The starting design is a nanobody (VHH) that lays its CDR loops across a strand, the neighbouring helices and the connecting loops of its target, the multifunctional methyltransferase subunit TRM112 from Basidiomycota. Nothing here has been assayed: the structures and all effects on binding are computed predictions.

Target sequence: MVRLITHNMLACHVKNCTKDNFPLVFSEVELVERPAPINPDFIKRFLPKLDWKALVDTARSLGDTSLPDTMPENWTDEEIQALHHVLFELHVEEGIMTCRGCGHAYPVANGIPNMLLAEHEVGR

Starting binder: EVQLVESGGGLVQPGGSLRLSCAASGFTFDEYGMSWVRQAPGKGLEWVATISALYGTTYYVDSVKGRFTISRDNAKKSLYLQMNSLRAEDTAVYYCARGYAYASDGKYVLYFKHRGQGTLVTVSS

Co-folded model of the target and the binder:
Amino acid sequence: MVRLITHNMLACHVKNCTKDNFPLVFSEVELVERPAPINPDFIKRFLPKLDWKALVDTARSLGDTSLPDTMPENWTDEEIQALHHVLFELHVEEGIMTCRGCGHAYPVANGIPNMLLAEHEVGR
Amino acid sequence: EVQLVESGGGLVQPGGSLRLSCAASGFTFDEYGMSWVRQAPGKGLEWVATISALYGTTYYVDSVKGRFTISRDNAKKSLYLQMNSLRAEDTAVYYCARGYAYASDGKYVLYFKHRGQGTLVTVSS
Repeated sequence: MVRLITHNMLACHVKNCTKDNFPLVFSEVELVERPAPINPDFIKRFLPKLDWKALVDTARSLGDTSLPDTMPENWTDEEIQALHHVLFELHVEEGIMTCRGCGHAYPVANGIPNMLLAEHEVGR
Repeated sequence: EVQLVESGGGLVQPGGSLRLSCAASGFTFDEYGMSWVRQAPGKGLEWVATISALYGTTYYVDSVKGRFTISRDNAKKSLYLQMNSLRAEDTAVYYCARGYAYASDGKYVLYFKHRGQGTLVTVSS
């Protein structure tokens, strides 16, 4: 299942694709929303691992505008809930993730990204 | 099979009101954000409003804020659009759609694979 916490960790992995390879850009997306138990302590510990700009830009491109442009220093309960929702409760079920650098497309079907490369794509 | 059936369109004078309904079937309605989109005669699709699945968060295009209200009833698998203070520029075919409008570089790129056949709203003096 493609959640935005996972997407925030995905870069293009075509060999020699090293510029503009993150984040992957969604298109033709079908989102589902599924509840997940909130864990504020995990969320706070995970903050340093997030690329905040990529997360916010991606969430807005999918229609969720709840996150601020700059990561808060003093989190309210509402801000934690908004981050929890964006990271864990939005699921990309169908769509395409495209590398801005090389243009390689990674389809998502039934919530599963196809990150496999053909044999010739790996050797490049 | 995903089915979306709109109803409630008609002819109304400027300043009037209409309530649109959409009956959904063939999918787990309460997992999907739902949208209204419209197409004026000779124009492309315009996103109007979206309501999220889990928390019922509502989003509106600026031109309808304060006049239109999107709502949903998950038990009845139904989506609604209350349209008040209607104007001539609101004349369009209105479609119920599964999903969100998404933005790319500050522009909405409308991708709605599943939408109904639409209901016509005409606002005319």

Numbering runs sequentially along each chain, not by an antibody scheme. The site is rich in acidic residues and centres on target Glu33. In CDR1, Glu31 pairs backbone to backbone with that glutamate and forms a salt bridge with target Arg34, while binder Tyr32 rests on target Val32. In CDR2, the backbones of Ala53 and Leu54 hydrogen-bond to target Glu33, and binder Tyr55 reaches a helix. In CDR3, Arg98 pairs with target Glu30, Tyr100 hydrogen-bonds to target Glu33, and Tyr111 lies against target Glu28. This design is the current lead, and each round mutates whichever design holds that place.

Round 1 makes H114R in CDR3, and the variant is predicted to bind worse. Binder His114 only grazes target Glu30, and arginine, despite its complementary charge, finds no lasting partner. Binder Tyr32 gains contact with target Leu31, but these small shifts do not explain the loss.

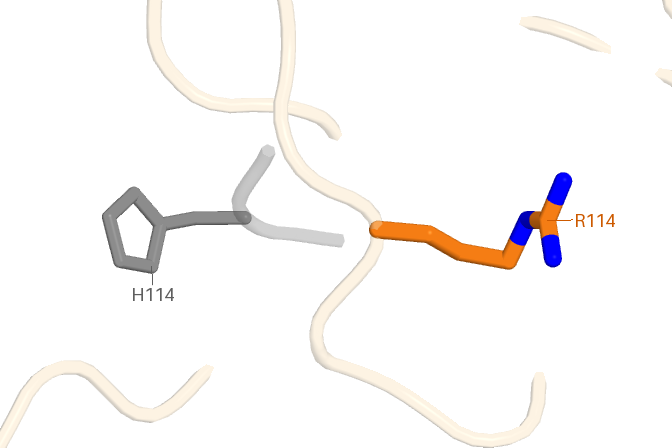
H114R with the old binder laid onto the new pose, the old side chain gray and the new one orange; target residues, blue in close-ups, are too distant to be drawn. In every panel, a dashed line is a polar contact in that particular model; only those that persist from model to model count as bonds in the text.

Round 2 tries L54F in CDR2. The modelled interaction gets much weaker. Binder Leu54 nestles among target Glu33, Arg34, Pro35, His85 and Glu89, where strand meets helix. With phenylalanine the binder can no longer be placed reliably, which suggests that a larger, rigid ring does not fit there.

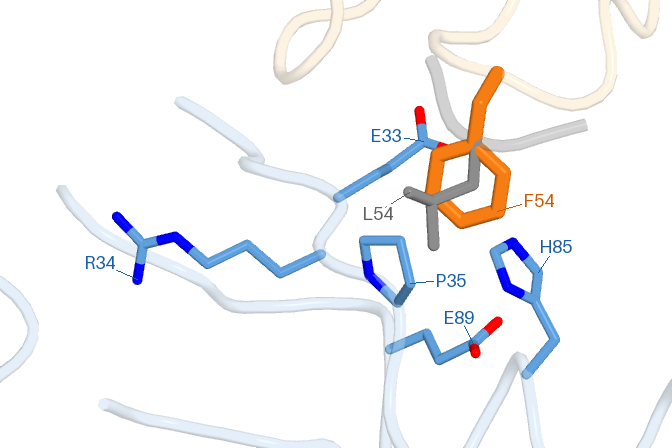
L54F with target Glu33, Arg34, Pro35, His85 and Glu89.

Round 3 combines G33A in CDR1 with Y55R in CDR2 and comes out behind in the prediction. Binder position 33 just brushes target Glu33 either way. Binder Tyr55 lies on target His85 and hydrogen-bonds to Gln81 and Glu89; arginine trades all this for a salt bridge to Glu89. That looks like a poor exchange, even with binder Tyr100 packing more widely, though the alanine may contribute too.

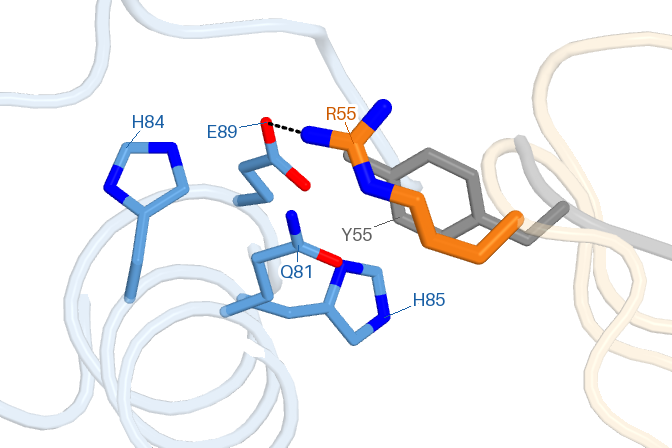
Y55R with target Gln81, His84, His85 and Glu89.

In round 4, E31Q and L54W together are predicted to bind far worse. No dependable pose emerges, so there are no new contacts to read. Glutamine gives up the charge that pairs with target Arg34, and tryptophan is bulkier still than phenylalanine. Crowding at binder position 54 is a plausible cause, but the two effects cannot be separated.

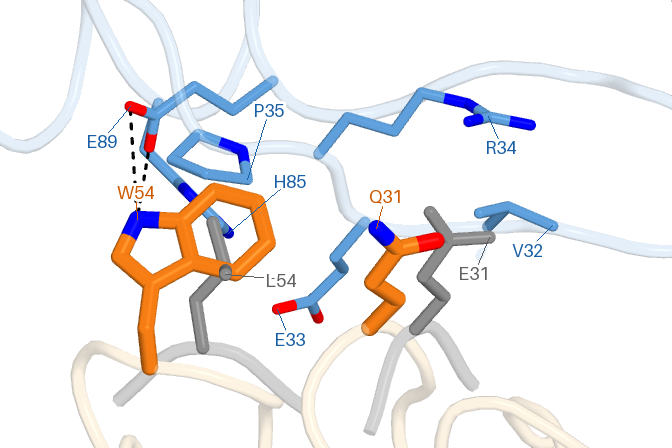
L54W and E31Q with target Val32, Glu33, Arg34, Pro35, His85 and Glu89.

Round 5 puts a small polar residue at the same CDR2 position, L54S, and falls far behind in the prediction. The binder's placement is again uncertain. Serine presumably leaves empty the space that leucine fills near target Pro35 and His85, so the position seems to need both a nonpolar surface and a particular size.

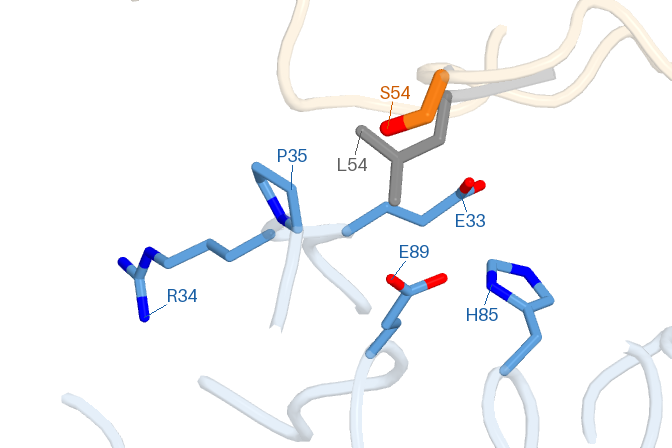
L54S laid onto the earlier design's pose, with target Glu33, Arg34, Pro35, His85 and Glu89.

Round 6 changes two CDR3 neighbours, Y100R and A101H, and the modelled interaction gets much stronger. Binder Tyr100 touches target Leu31 and Gly63 and hydrogen-bonds to Glu33. Arginine gives up Leu31 but forms salt bridges with target Glu33 and Asp64 and a hydrogen bond to the Gly63 backbone. Its long, positively charged side chain suits this cluster of oxygens. Binder position 101 hardly meets the target before or after, so arginine is the likelier cause, though it is not tested alone. Both mutations are carried forward in the current lead.

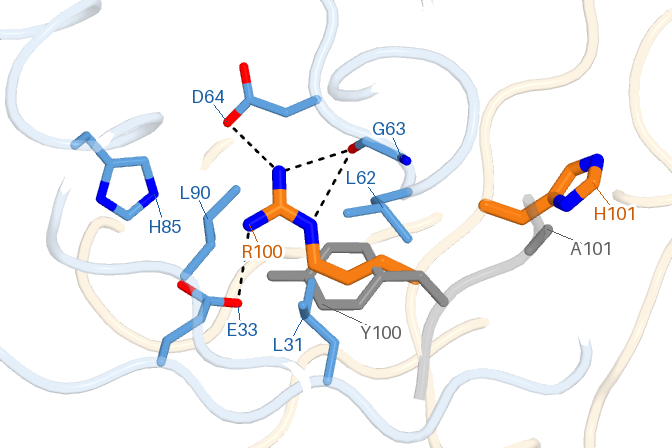
Y100R and A101H with target Leu31, Glu33, Leu62, Gly63, Asp64, His85 and Leu90.

Round 7 adds E31D and Y59V, and the result is predicted to bind worse than the current lead. Binder Asp31 keeps the backbone pairing with target Glu33 and touches Val32, but loses the salt bridge to Arg34, perhaps because it is shorter. In CDR2, Tyr59 rests on target Thr65 in the current lead, and valine does not hold that contact. Either loss could matter.

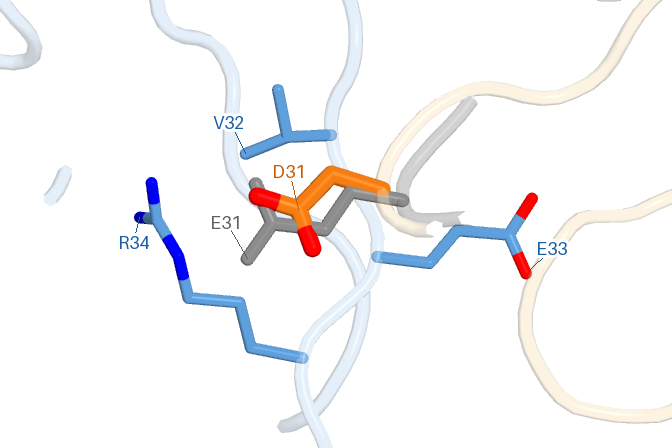
E31D with target Val32, Glu33 and Arg34.

Round 8, with Y55N and Y59E, comes out far behind in the prediction. Binder Glu59 stays against target Thr65 and even adds a hydrogen bond to it. Binder Asn55, however, only skims target His85 and loses the bonds to Gln81 and Glu89. The contacts point to position 55 as the main cost.

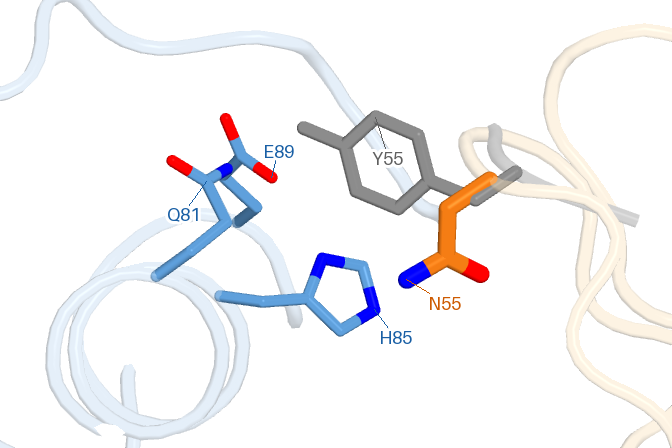
Y55N with target Gln81, His85 and Glu89.

Round 9 makes Y55S alone, which is predicted to bind far worse. Serine has a hydroxyl, as tyrosine does, but makes no stable contact with the target. This single mutation shows that binder Tyr55 matters in its own right, probably because its ring both covers target His85 and carries the hydroxyl out to Gln81 and Glu89.

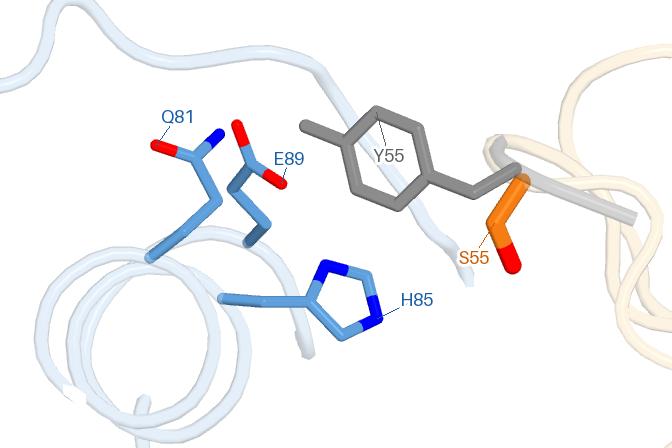
Y55S with target Gln81, His85 and Glu89.

With A53W in round 10, the modelled interaction gets much weaker. Binder Ala53 sits directly against target Glu33 and bonds to it through the backbone. The tryptophan variant yields no trustworthy pose. A likely reading is that so large a side chain keeps CDR2 from approaching the strand.

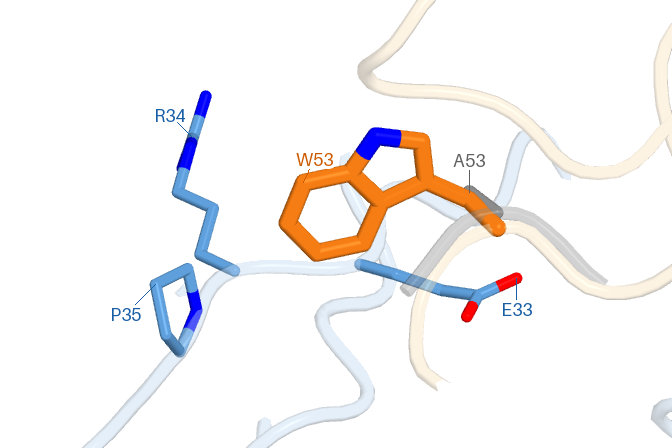
A53W laid onto the earlier design's pose, with target Glu33, Arg34 and Pro35.

Round 11 tries Y111K in CDR3 and comes out behind in the prediction. Binder Tyr111 leans on target Glu28, whereas lysine settles on nothing despite the nearby acids. Elsewhere, binder Glu31 gains packing against target Arg34, but binder Arg100 loses its bridge to target Asp64. An acidic neighbourhood apparently does not guarantee a lysine a partner.

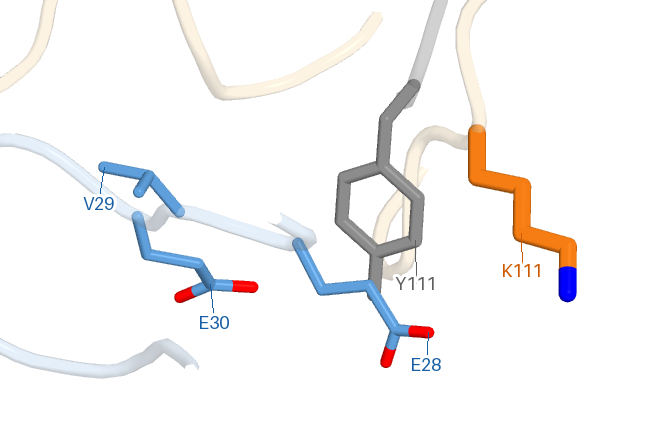
Y111K with target Glu28, Val29 and Glu30.

Round 12 introduces S52K in CDR2, and the variant is predicted to bind worse. Binder Ser52 scarcely reaches target Glu33. Lysine lies along that glutamate, hydrogen-bonds to target His85 and forms a salt bridge with Asp64, while binder Arg100 loses its own bridge to the same aspartate. The two positive side chains may be competing, so that richer local contacts come at the expense of a better arrangement.

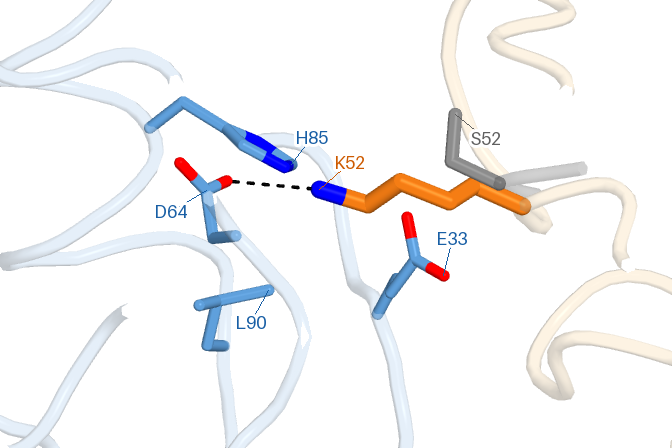
S52K with target Glu33, Asp64, His85 and Leu90.

Round 13 pairs R100M with H101S. The modelled interaction gets much weaker. Methionine still touches target Gly63 but, being uncharged and lacking a side-chain donor, loses the salt bridges to Glu33 and Asp64 and the bond to the Gly63 backbone. Binder Ser101 gives up only a glancing contact. This supports the idea that charge and hydrogen bonding count for more than length at position 100.

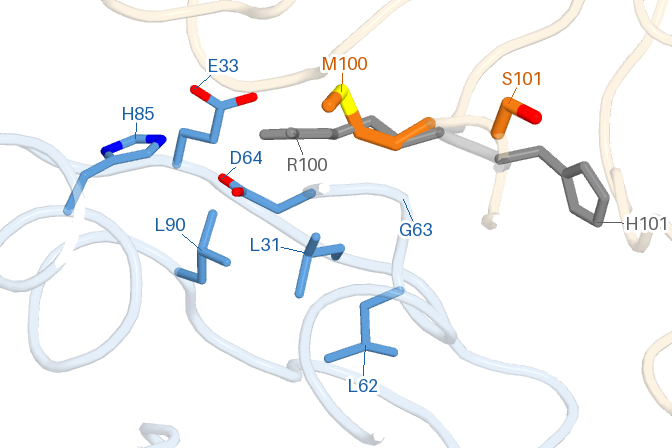
R100M and H101S with target Leu31, Glu33, Leu62, Gly63, Asp64, His85 and Leu90.

Round 14 makes Y111N, which probably comes out behind in the prediction. Asparagine replaces the ring's packing on target Glu28 with hydrogen bonds to the backbone of Glu28 and Val29. Binder His114 also gains a bond to target Glu30, and binder Glu31 packs against target Arg34. These gains bring no evident benefit, perhaps because exposed polar groups bond equally well with water. The current lead stays.

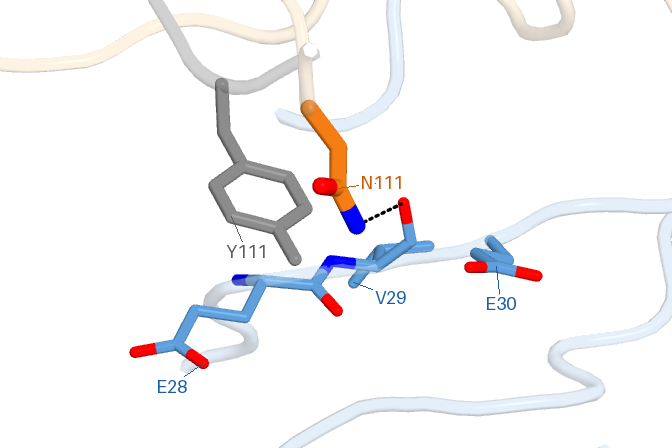
Y111N with target Glu28, Val29 and Glu30.

In round 15, Y108E and Y111V in CDR3 are predicted to bind worse. In the current lead, binder Tyr108 covers target Arg60 and Ser61, and binder Tyr111 covers target Glu28. Neither replacement keeps a steady hold, and extra packing of binder Glu31 on target Arg34 does not appear to compensate. How the cost divides between the two rings is unknown.

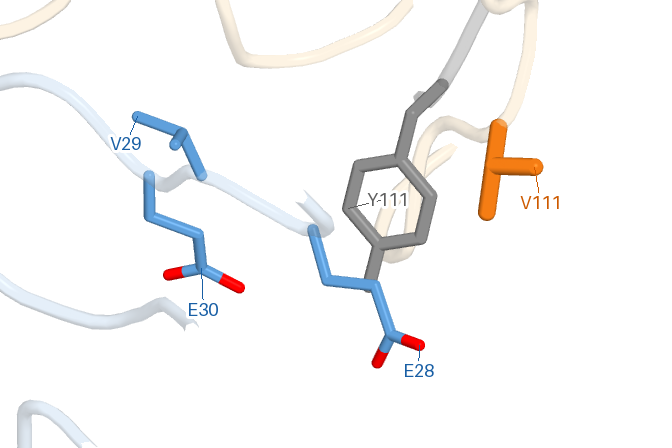
Y111V with target Glu28, Val29 and Glu30.

Round 16 makes A103D in CDR3, and the variant is predicted to bind better. Binder Ala103 has a backbone bond to target Ser61 in the starting design but no persistent contact in the current lead, and aspartate has none either. The contacts do not explain the gain; an effect on loop shape is only a guess. A103D joins Y100R and A101H in the current lead.

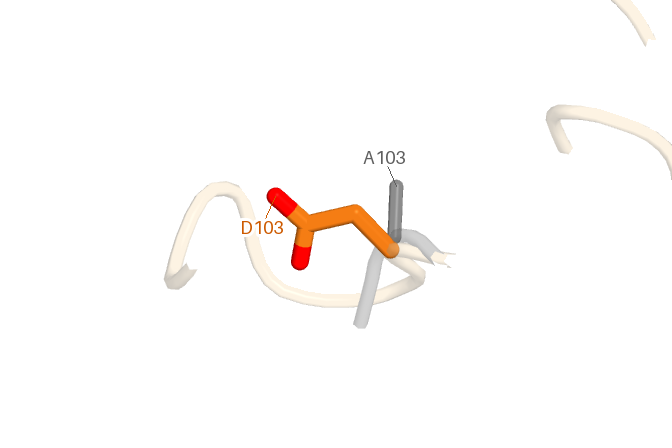
A103D, with no target residue near enough to be drawn.

Round 17 combines Y55L with R100H and lands far behind in the prediction. Leucine keeps the contact with target His85 but cannot hydrogen-bond to Gln81 or Glu89. Histidine, shorter than arginine and mostly neutral, touches target Gly63 without bridging to Glu33 or Asp64. Binder Lys113 also slips off target Glu30, while binder Glu31 gains contact with target Val32. Both mutations remove polar links, so both may contribute.

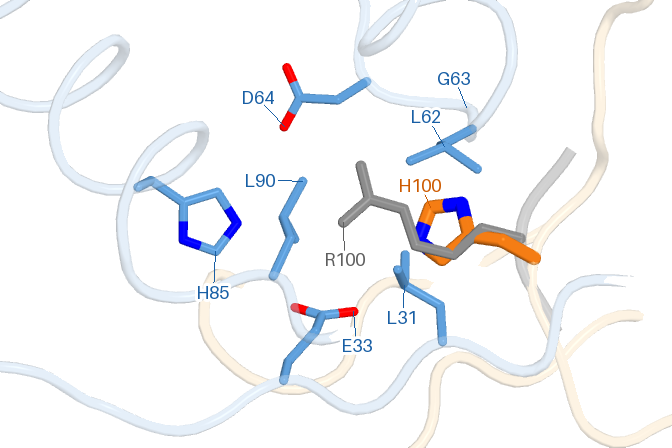
R100H with target Leu31, Glu33, Leu62, Gly63, Asp64, His85 and Leu90.

Round 18 tries S52Q with Y102G, and the modelled interaction gets much weaker. In the current lead, binder Ser52 lies at the edge of target Glu33 and binder Tyr102 rests on target Thr65. The variant has no well-defined placement. Glutamine may crowd the centre of the site, and glycine removes a ring and may loosen CDR3, but neither effect is isolated.

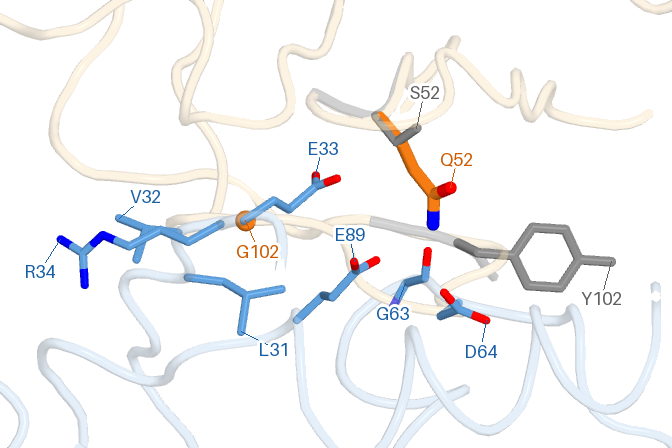
Y102G and S52Q laid onto the earlier design's pose, with target Leu31 to Arg34, Gly63, Asp64 and Glu89.

The best design overall is the one from round 16, carrying Y100R, A101H and A103D. It is predicted to bind far better than the starting design, and its interface is modelled with confidence.

Final binder: EVQLVESGGGLVQPGGSLRLSCAASGFTFDEYGMSWVRQAPGKGLEWVATISALYGTTYYVDSVKGRFTISRDNAKKSLYLQMNSLRAEDTAVYYCARGRHYDSDGKYVLYFKHRGQGTLVTVSS

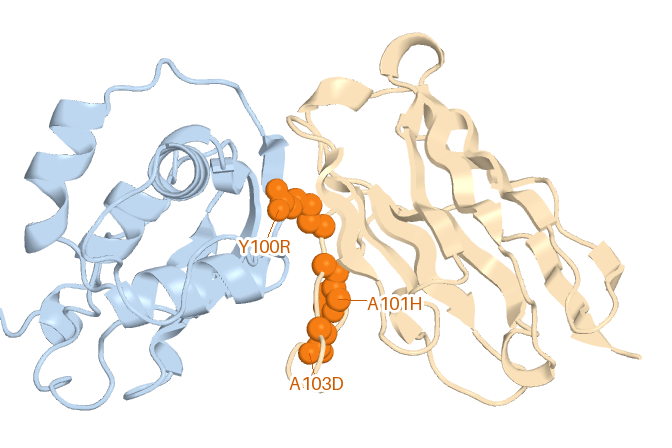
The whole final complex, with the target pale blue, the binder pale orange and the side chains that differ from the start as orange spheres.

The predictions favor a binder that surrounds target Glu33. Arginine at binder position 100 links that glutamate to target Asp64 and the Gly63 backbone; designs with tyrosine, methionine or histidine there trail well behind, though each differs at a second position too. In CDR2, they favor a small alanine at 53, a medium aliphatic leucine at 54, and a tyrosine at 55 that offers both ring and hydroxyl to the target helix. Glutamate at binder position 31 reaches target Arg34, and binder Arg98, never varied, pairs with target Glu30. Around this core, binder tyrosines 59, 102, 108 and 111 supply packing, and Asp103 helps for no visible reason.

The predictions disfavor great bulk at binder position 53, aromatic or very small residues at 54, and replacing the contacting tyrosines. They also disfavor adding positive charge merely because the site is acidic: lysine at binder position 52 or 111 and arginine at 114 each weaken the modelled interaction. Charge seems to pay only where it reaches a partner without displacing a better contact.